The starting design was an antibody Fv modelled against a largely helical site on a DUF3572 domain-containing protein from Devosiaceae.

Target sequence: MRDRVDTQELLAVGDACLSWLAADVNELERFMALAGYSPQRLRESVGTRALAEGLVDYFGRHEALLLAMCANAGLDVNRVMRLWHGLNPQS

Starting design: VH: QITLKESGPTLVKPTQTLTLTCSFSGFSFSTKNLQVGWIRQPPGKALEWLALINGLLGFSHTTSLKTRLTISKDTSKNQVVLTMTNMDPVDTATYYCARVRFRRPSGSMSLDIWGQGTTVTVSS VL: ELVLTQPPSVSAAPGQKVTISCSGSSSNIVNGIPSWYQQLPGTAPKLLIYDSNKRPSGIPDRFSGSKSGTSATLGITGLQTGDEADYYCGTRIFRSFSVVFGGGTELTVL

Modelled complex:
Amino acid sequence: MRDRVDTQELLAVGDACLSWLAADVNELERFMALAGYSPQRLRESVGTRALAEGLVDYFGRHEALLLAMCANAGLDVNRVMRLWHGLNPQS
Amino acid sequence: QITLKESGPTLVKPTQTLTLTCSFSGFSFSTKNLQVGWIRQPPGKALEWLALINGLLGFSHTTSLKTRLTISKDTSKNQVVLTMTNMDPVDTATYYCARVRFRRPSGSMSLDIWGQGTTVTVSS
Amino acid sequence: ELVLTQPPSVSAAPGQKVTISCSGSSSNIVNGIPSWYQQLPGTAPKLLIYDSNKRPSGIPDRFSGSKSGTSATLGITGLQTGDEADYYCGTRIFRSFSVVFGGGTELTVL
């Protein structure tokens, strides 16, 4: 609805989220189960805005995971939360 | 100590399908977290990335090779299998499998253990 | 276009220091965190440096790496004749699970 989310920033943060999860297949599979990704759907979605949106939403809803990734990747937590808020304006 | 070893035919005719196997040993049977990449190197040329398997998720190169490559895992045999269709003489190369690490916190990929390679010649 | 550029060759005398550069054709590509590989003649590549500056166990500290902006550098001090090899940088392609390698650098120790 309000599409004020910067696409390049969203894609960059989404990629950081994806690479974080990819370090442990169990964590990646947990994301897939909760976000409704089959192996085939995930494979087709790599690099897309839709996957980046799902990843940012997942991290925004799991504070401990978000904090761990941001602290270690040198990402500003507030940057990720602004993206999450842009995707979820009712909260 | 984990080791990886490539196996498959050394000679393939044009248009045939190449099947390569990466066997790994010295690994606990929690193989779900084993991530394996395939890389090739034509004679005298640079390394070229082919594909990754991450758990049960296979990812082929996104360019002209994408439609020719399939990568899968055979958990019963502790093996990763690469299949490449419609072989051509330009595909003559040494083929490597390697263990892939997605590093935290950086998100980088590195290949920390390599097989010895297997040379495949595509010729009539 | 996903290209990592390395010099085709470098040379130095035993005991000297050499550096090998790796730069992207696009800042998005090289803002990745490169790794470095050594390929001795007739052998498989071996990981020398990961995360731009970290050494796996067994790699001597005369091998070092650094990154600045869109460029990465492999440094080798105390050069030995056994260091004659091809050296490749590699990095994850942004938003994919693919790797791009540089064209390789042939190190000659004279």

All structures and outcomes here were predicted by computation, and none was checked experimentally. Numbering runs sequentially along each chain, without an antibody scheme.

In the heavy chain, CDR-H1 made polar contacts between target Ala22 and Glu29, CDR-H2 lay against Met32, Pro39, Arg43 and Val46, and CDR-H3 covered the surface around Trp20 and Ala23. The light chain contributed through CDR-L3, which gathered around target Asp15. Each step altered the best design so far, called the parent sequence.

## Step 1: heavy-chain Q35F and light-chain F97Y

Heavy-chain Q35F with light-chain F97Y was a probable impairment. Heavy-chain Gln35 had hydrogen-bonded to the backbone of target Ala22, while light-chain Phe97 had rested on target Leu18, Ala22 and Val46. The variant could not be placed reliably. Either the missing amide or a new hydroxyl in a nonpolar patch may have hurt, and neither substitution was kept.

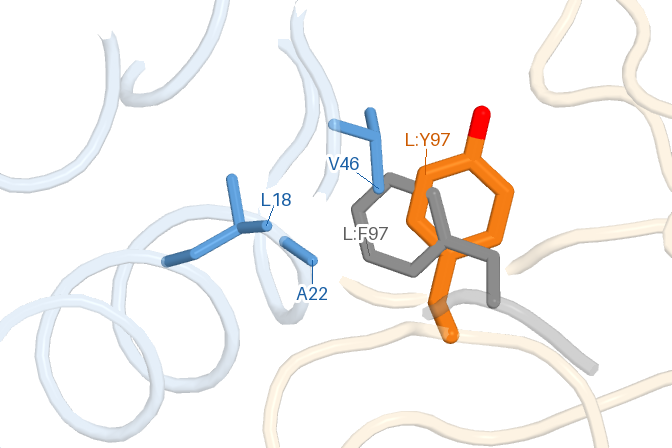
Light-chain F97Y overlaid on the parent pose near target Leu18, Ala22 and Val46, with the old side chain gray, the new one orange and target residues blue. Each close-up shows one of several predicted models, with close polar atoms joined by dashes; the text counts only contacts that most of the models share.

## Step 2: heavy-chain S108G

With heavy-chain S108G, predicted affinity fell far below that of the parent sequence. Ser108 had made no consistent target contact, so the contacts did not explain why the pose became uncertain. Glycine may have made CDR-H3 too flexible. Serine stayed.

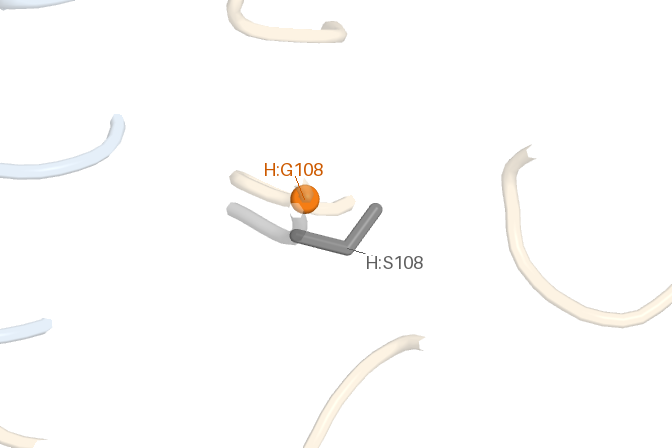
Heavy-chain S108G, with no target residue near enough to be drawn.

## Step 3: heavy-chain G58K and F102G

The heavy chain received G58K and F102G, and predicted binding declined steeply. The Gly58 backbone had hydrogen-bonded to target Arg43, and Phe102 had covered target Ala22 and Ala23. No dependable pose emerged. Placing a positive charge near an arginine and removing an aromatic ring were both plausible causes, and the pair was dropped.

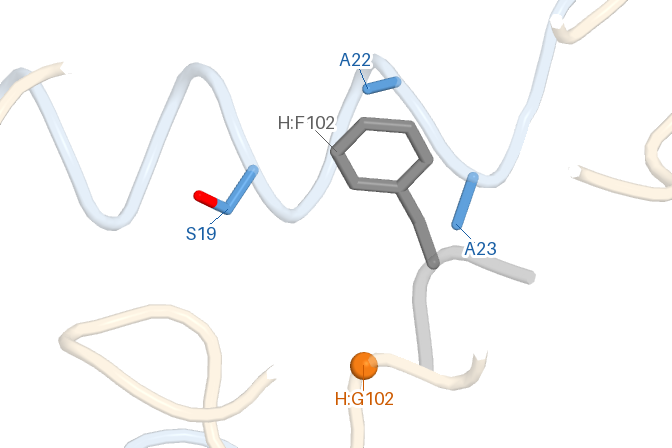
Heavy-chain F102G beside target Ser19, Ala22 and Ala23.

## Step 4: heavy-chain L56V and F102K

In silico, the heavy-chain L56V and F102K variant lost much of its affinity and was discarded. Leu56 had lacked a regular target partner, whereas Phe102 had lain over two target alanines that offered a lysine no countercharge. That cast suspicion on F102K, although the pose was unresolved and L56V could have disturbed CDR-H2.

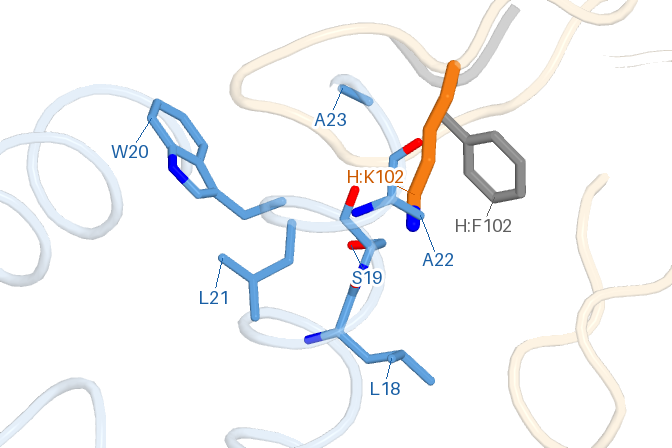
Heavy-chain F102K overlaid on the parent pose, along target Leu18 to Ala23.

## Step 5: heavy-chain F59Y

Heavy-chain F59Y was a large predicted impairment. Phe59 had leaned against target Arg43 and Val46, and one added hydroxyl left the binder without a convincing placement. The site perhaps had no room or hydrogen-bond partner for that group. Phenylalanine was retained.

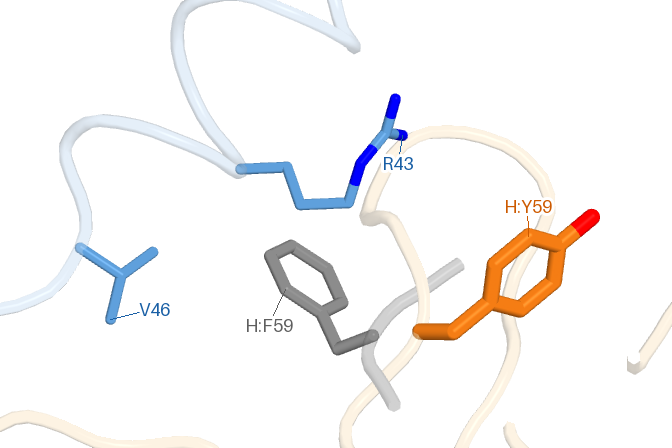
Heavy-chain F59Y beside target Arg43 and Val46.

## Step 6: light-chain R92Y

After light-chain R92Y, computed affinity was greatly diminished. Arg92 had formed a salt bridge with target Asp15, which neutral tyrosine could not reproduce. Losing that charge pair was a likely cause, though the new pose was too uncertain to interpret. The parent sequence stood.

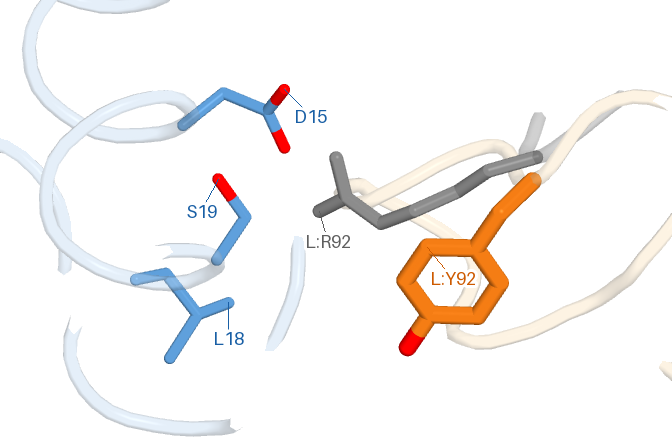
Light-chain R92Y overlaid on the parent pose, near target Asp15, Leu18 and Ser19.

## Step 7: heavy-chain P105Y

The heavy chain received P105Y, with essentially no change in predicted binding. Tyrosine lay against target Asn72, as proline had. Elsewhere, heavy-chain Asn54, Leu57 and Phe102 gained contacts with target Ala22, Leu28 and Ser19, respectively. Heavy-chain Phe59 lost target Val46, Phe102 lost Ala23, and Arg104 lost its salt bridge to Glu27. These exchanges apparently balanced, and the substitution was not adopted.

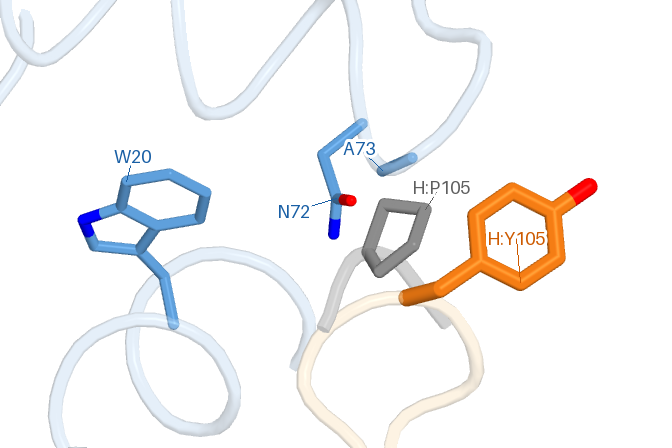
Heavy-chain P105Y beside target Trp20, Asn72 and Ala73.

## Step 8: heavy-chain R104W and G107T

The modelled affinity of the heavy-chain R104W and G107T variant dropped sharply. Arg104 had touched target Trp20 and Ala23, hydrogen-bonded to the Trp20 backbone and paired with Glu27, while Gly107 had only grazed target Ser19. Without a trustworthy pose, losing the arginine could not be separated from possible loop strain caused by threonine. Both were left behind.

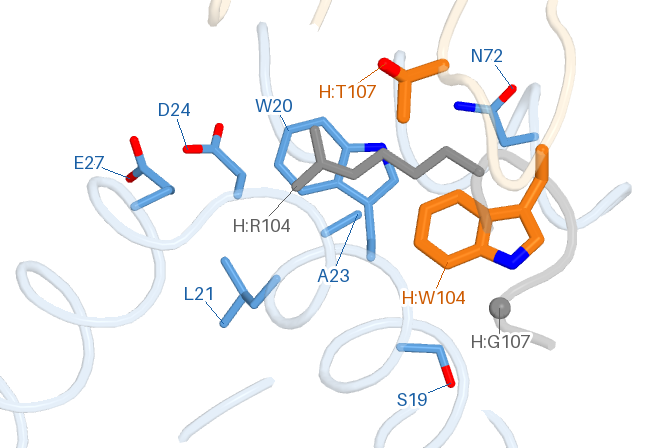
Heavy-chain R104W and G107T near target Ser19, Trp20, Ala23 and Glu27.

## Step 9: heavy-chain N33Q

Heavy-chain N33Q was a large predicted improvement. Asn33 had hydrogen-bonded to the backbone of target Val25. Glutamine preserved that bond, added another to target Asp24 and packed against Val25. Its extra methylene seemingly gave the same amide better reach while supplying some nonpolar surface. This variant became the parent sequence.

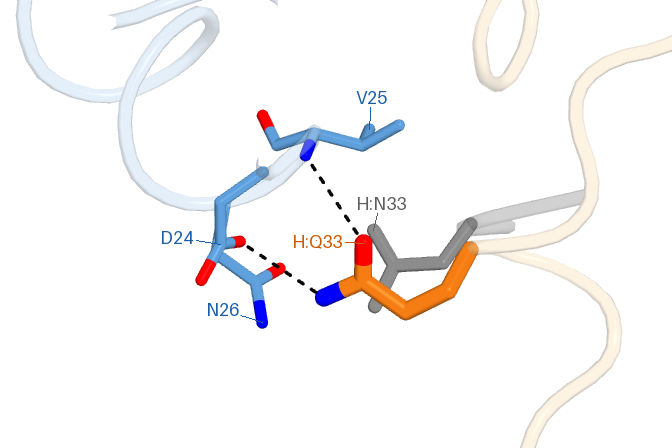
Heavy-chain N33Q beside target Asp24, Val25 and Asn26.

## Step 10: heavy-chain N54I and G107S

With heavy-chain N54I and G107S, predicted affinity improved over the parent sequence. Asn54 had rested on target Val25, whereas isoleucine lightly brushed Ala22, Val25 and Leu28. Ser107 skimmed target Ala16 as well as the Ser19 that glycine had reached. Isoleucine may have suited its nonpolar surroundings, but such faint contacts explained little, and neither substitution was isolated. Both were carried forward.

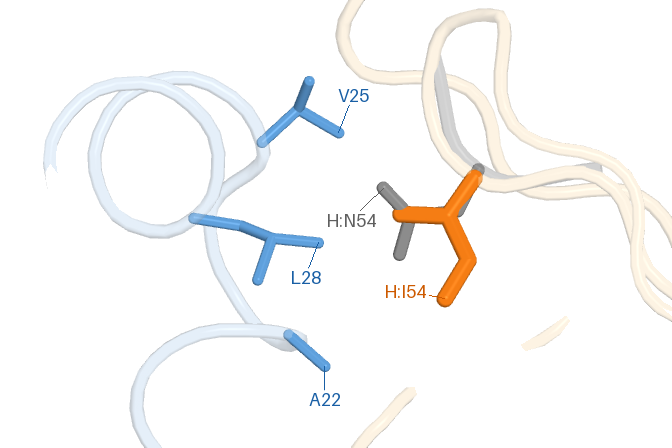
Heavy-chain N54I beside target Ala22, Val25 and Leu28.

## Step 11: heavy-chain K32N

K32N was introduced into the heavy chain, and predicted binding declined. Like lysine, asparagine contacted target Val25 and hydrogen-bonded to Asn26, but the salt bridge to target Glu29 disappeared. That selective loss suggested that the positive charge mattered, and lysine stayed.

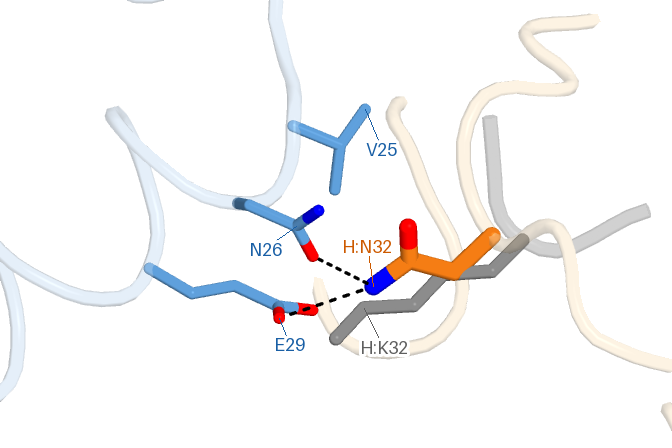
Heavy-chain K32N beside target Val25, Asn26 and Glu29.

## Step 12: heavy-chain Q35F

In silico, affinity with heavy-chain Q35F alone fell far below that of the parent sequence. Phenylalanine could not replace the hydrogen bond from Gln35 to the backbone of target Ala22, and its ring may have crowded the site. No reliable pose was found, and the substitution was rejected. It may therefore also have contributed to the decline in step 1, on a different parent sequence.

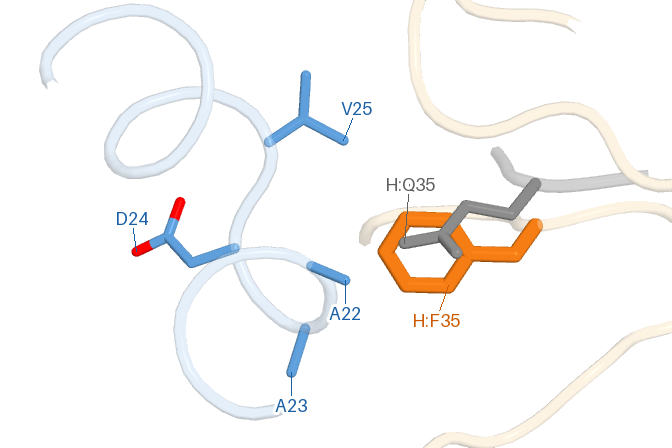
Heavy-chain Q35F along target Ala22 to Val25.

## Step 13: heavy-chain Q33K and R104M

Heavy-chain Q33K with R104M was a severe predicted impairment. Lys33 gave up glutamine's hydrogen bonds to target Asp24 and Val25 and scarcely reached Trp20 and Asn72. Met104 lay on target Ala12, Ala16 and Leu75 instead of arginine's partners Trp20, Ala23 and Glu27. Heavy-chain Lys32, Phe102 and Pro105 also lost packing, although Ile54 gained some. The new nonpolar contacts apparently could not offset the lost polar ones. Blame could not be divided, and neither substitution was kept.

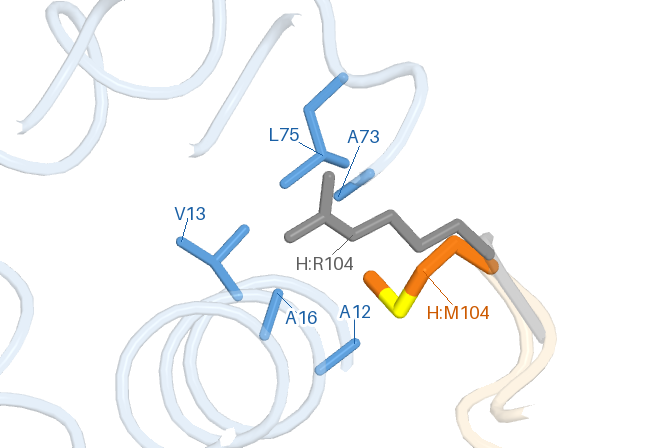
Heavy-chain R104M, with the old binder overlaid on the new pose, near target Ala12, Ala16 and Leu75.

## Step 14: light-chain R92Y

On the updated parent sequence, light-chain R92Y diminished computed affinity. The salt bridge to target Asp15 was lost and the pose shifted, with tyrosine lying against target Ala22 and bonding to its backbone. Heavy-chain Gln35 and Ile54 gained packing around target Val25, but heavy-chain Lys32 lost target Val25 and Asn26, and Gln33 lost its bond to target Asp24. Together with step 6, this suggested that Arg92 helped hold the binder in register, and it remained.

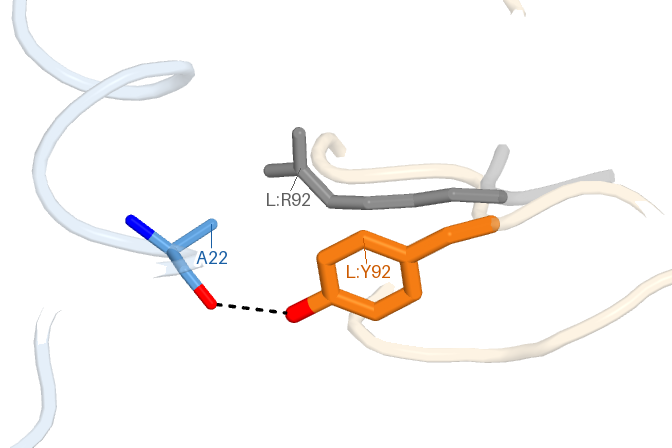
Light-chain R92Y, with the old binder overlaid on the new pose, near target Ala22.

## Step 15: heavy-chain F102W and P105S

The heavy chain received F102W and P105S, and predicted binding improved. Tryptophan kept phenylalanine's contacts with target Ala22 and Ala23 and extended to Ser19. Serine only grazed target Asn72 and Ala73, where proline had packed. Heavy-chain Phe59 lost target Val46, and light-chain Phe97 lost target Ala22. The broader ring may have covered the helix better, but its effect was not separated from that of serine. Both were kept.

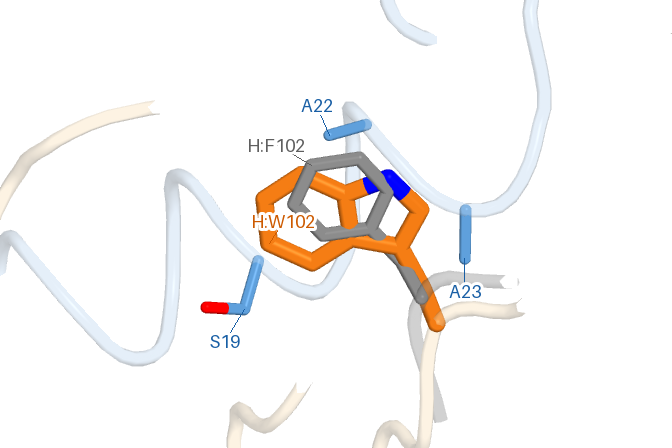
Heavy-chain F102W beside target Ser19, Ala22 and Ala23.

## The resulting design and the target's preferences

The best design overall carried heavy-chain N33Q, N54I, F102W, P105S and G107S. Its predicted binding was far better than at the start, and its interface was modelled with confidence.

Final design: VH: QITLKESGPTLVKPTQTLTLTCSFSGFSFSTKQLQVGWIRQPPGKALEWLALIIGLLGFSHTTSLKTRLTISKDTSKNQVVLTMTNMDPVDTATYYCARVRWRRSSSSMSLDIWGQGTTVTVSS VL: ELVLTQPPSVSAAPGQKVTISCSGSSSNIVNGIPSWYQQLPGTAPKLLIYDSNKRPSGIPDRFSGSKSGTSATLGITGLQTGDEADYYCGTRIFRSFSVVFGGGTELTVL

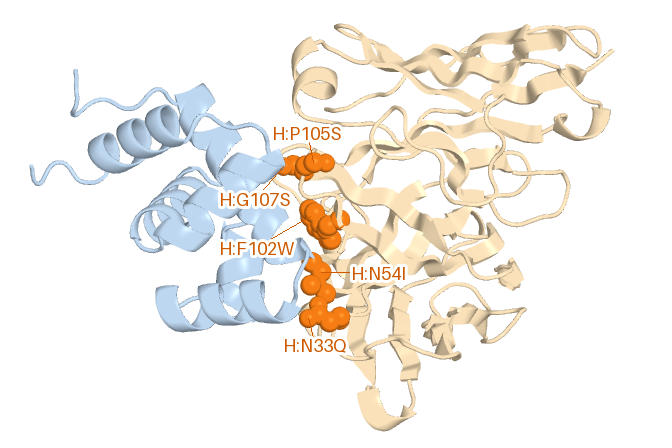
The whole final complex, with the target pale blue, the binder pale orange and side chains that differ from the start as orange spheres.

The predictions favored positive side chains opposite two acidic target residues: light-chain Arg92 at Asp15 and heavy-chain Lys32 at Glu29. Between them, they favored glutamines at heavy-chain positions 33 and 35, bonding to target Asp24 and the backbone of Val25 and Ala22. Heavy-chain Arg104 held the target Trp20 backbone, although its salt bridge was absent from the final model and it was never varied alone.

The favored packing came from a large aromatic at heavy-chain position 102 and phenylalanine at 59. Heavy-chain Leu57 and light-chain Phe94, Arg95 and Phe97 also carried the interface, without being tested individually, while heavy-chain position 105 tolerated variety. The predictions argued against removing the charges facing target Asp15 and Glu29, and against phenylalanine at heavy-chain position 35, tyrosine at 59 or glycine at 108. On the weaker evidence of paired substitutions, they also discouraged giving up the heavy-chain ring at 102 or the arginine at 104.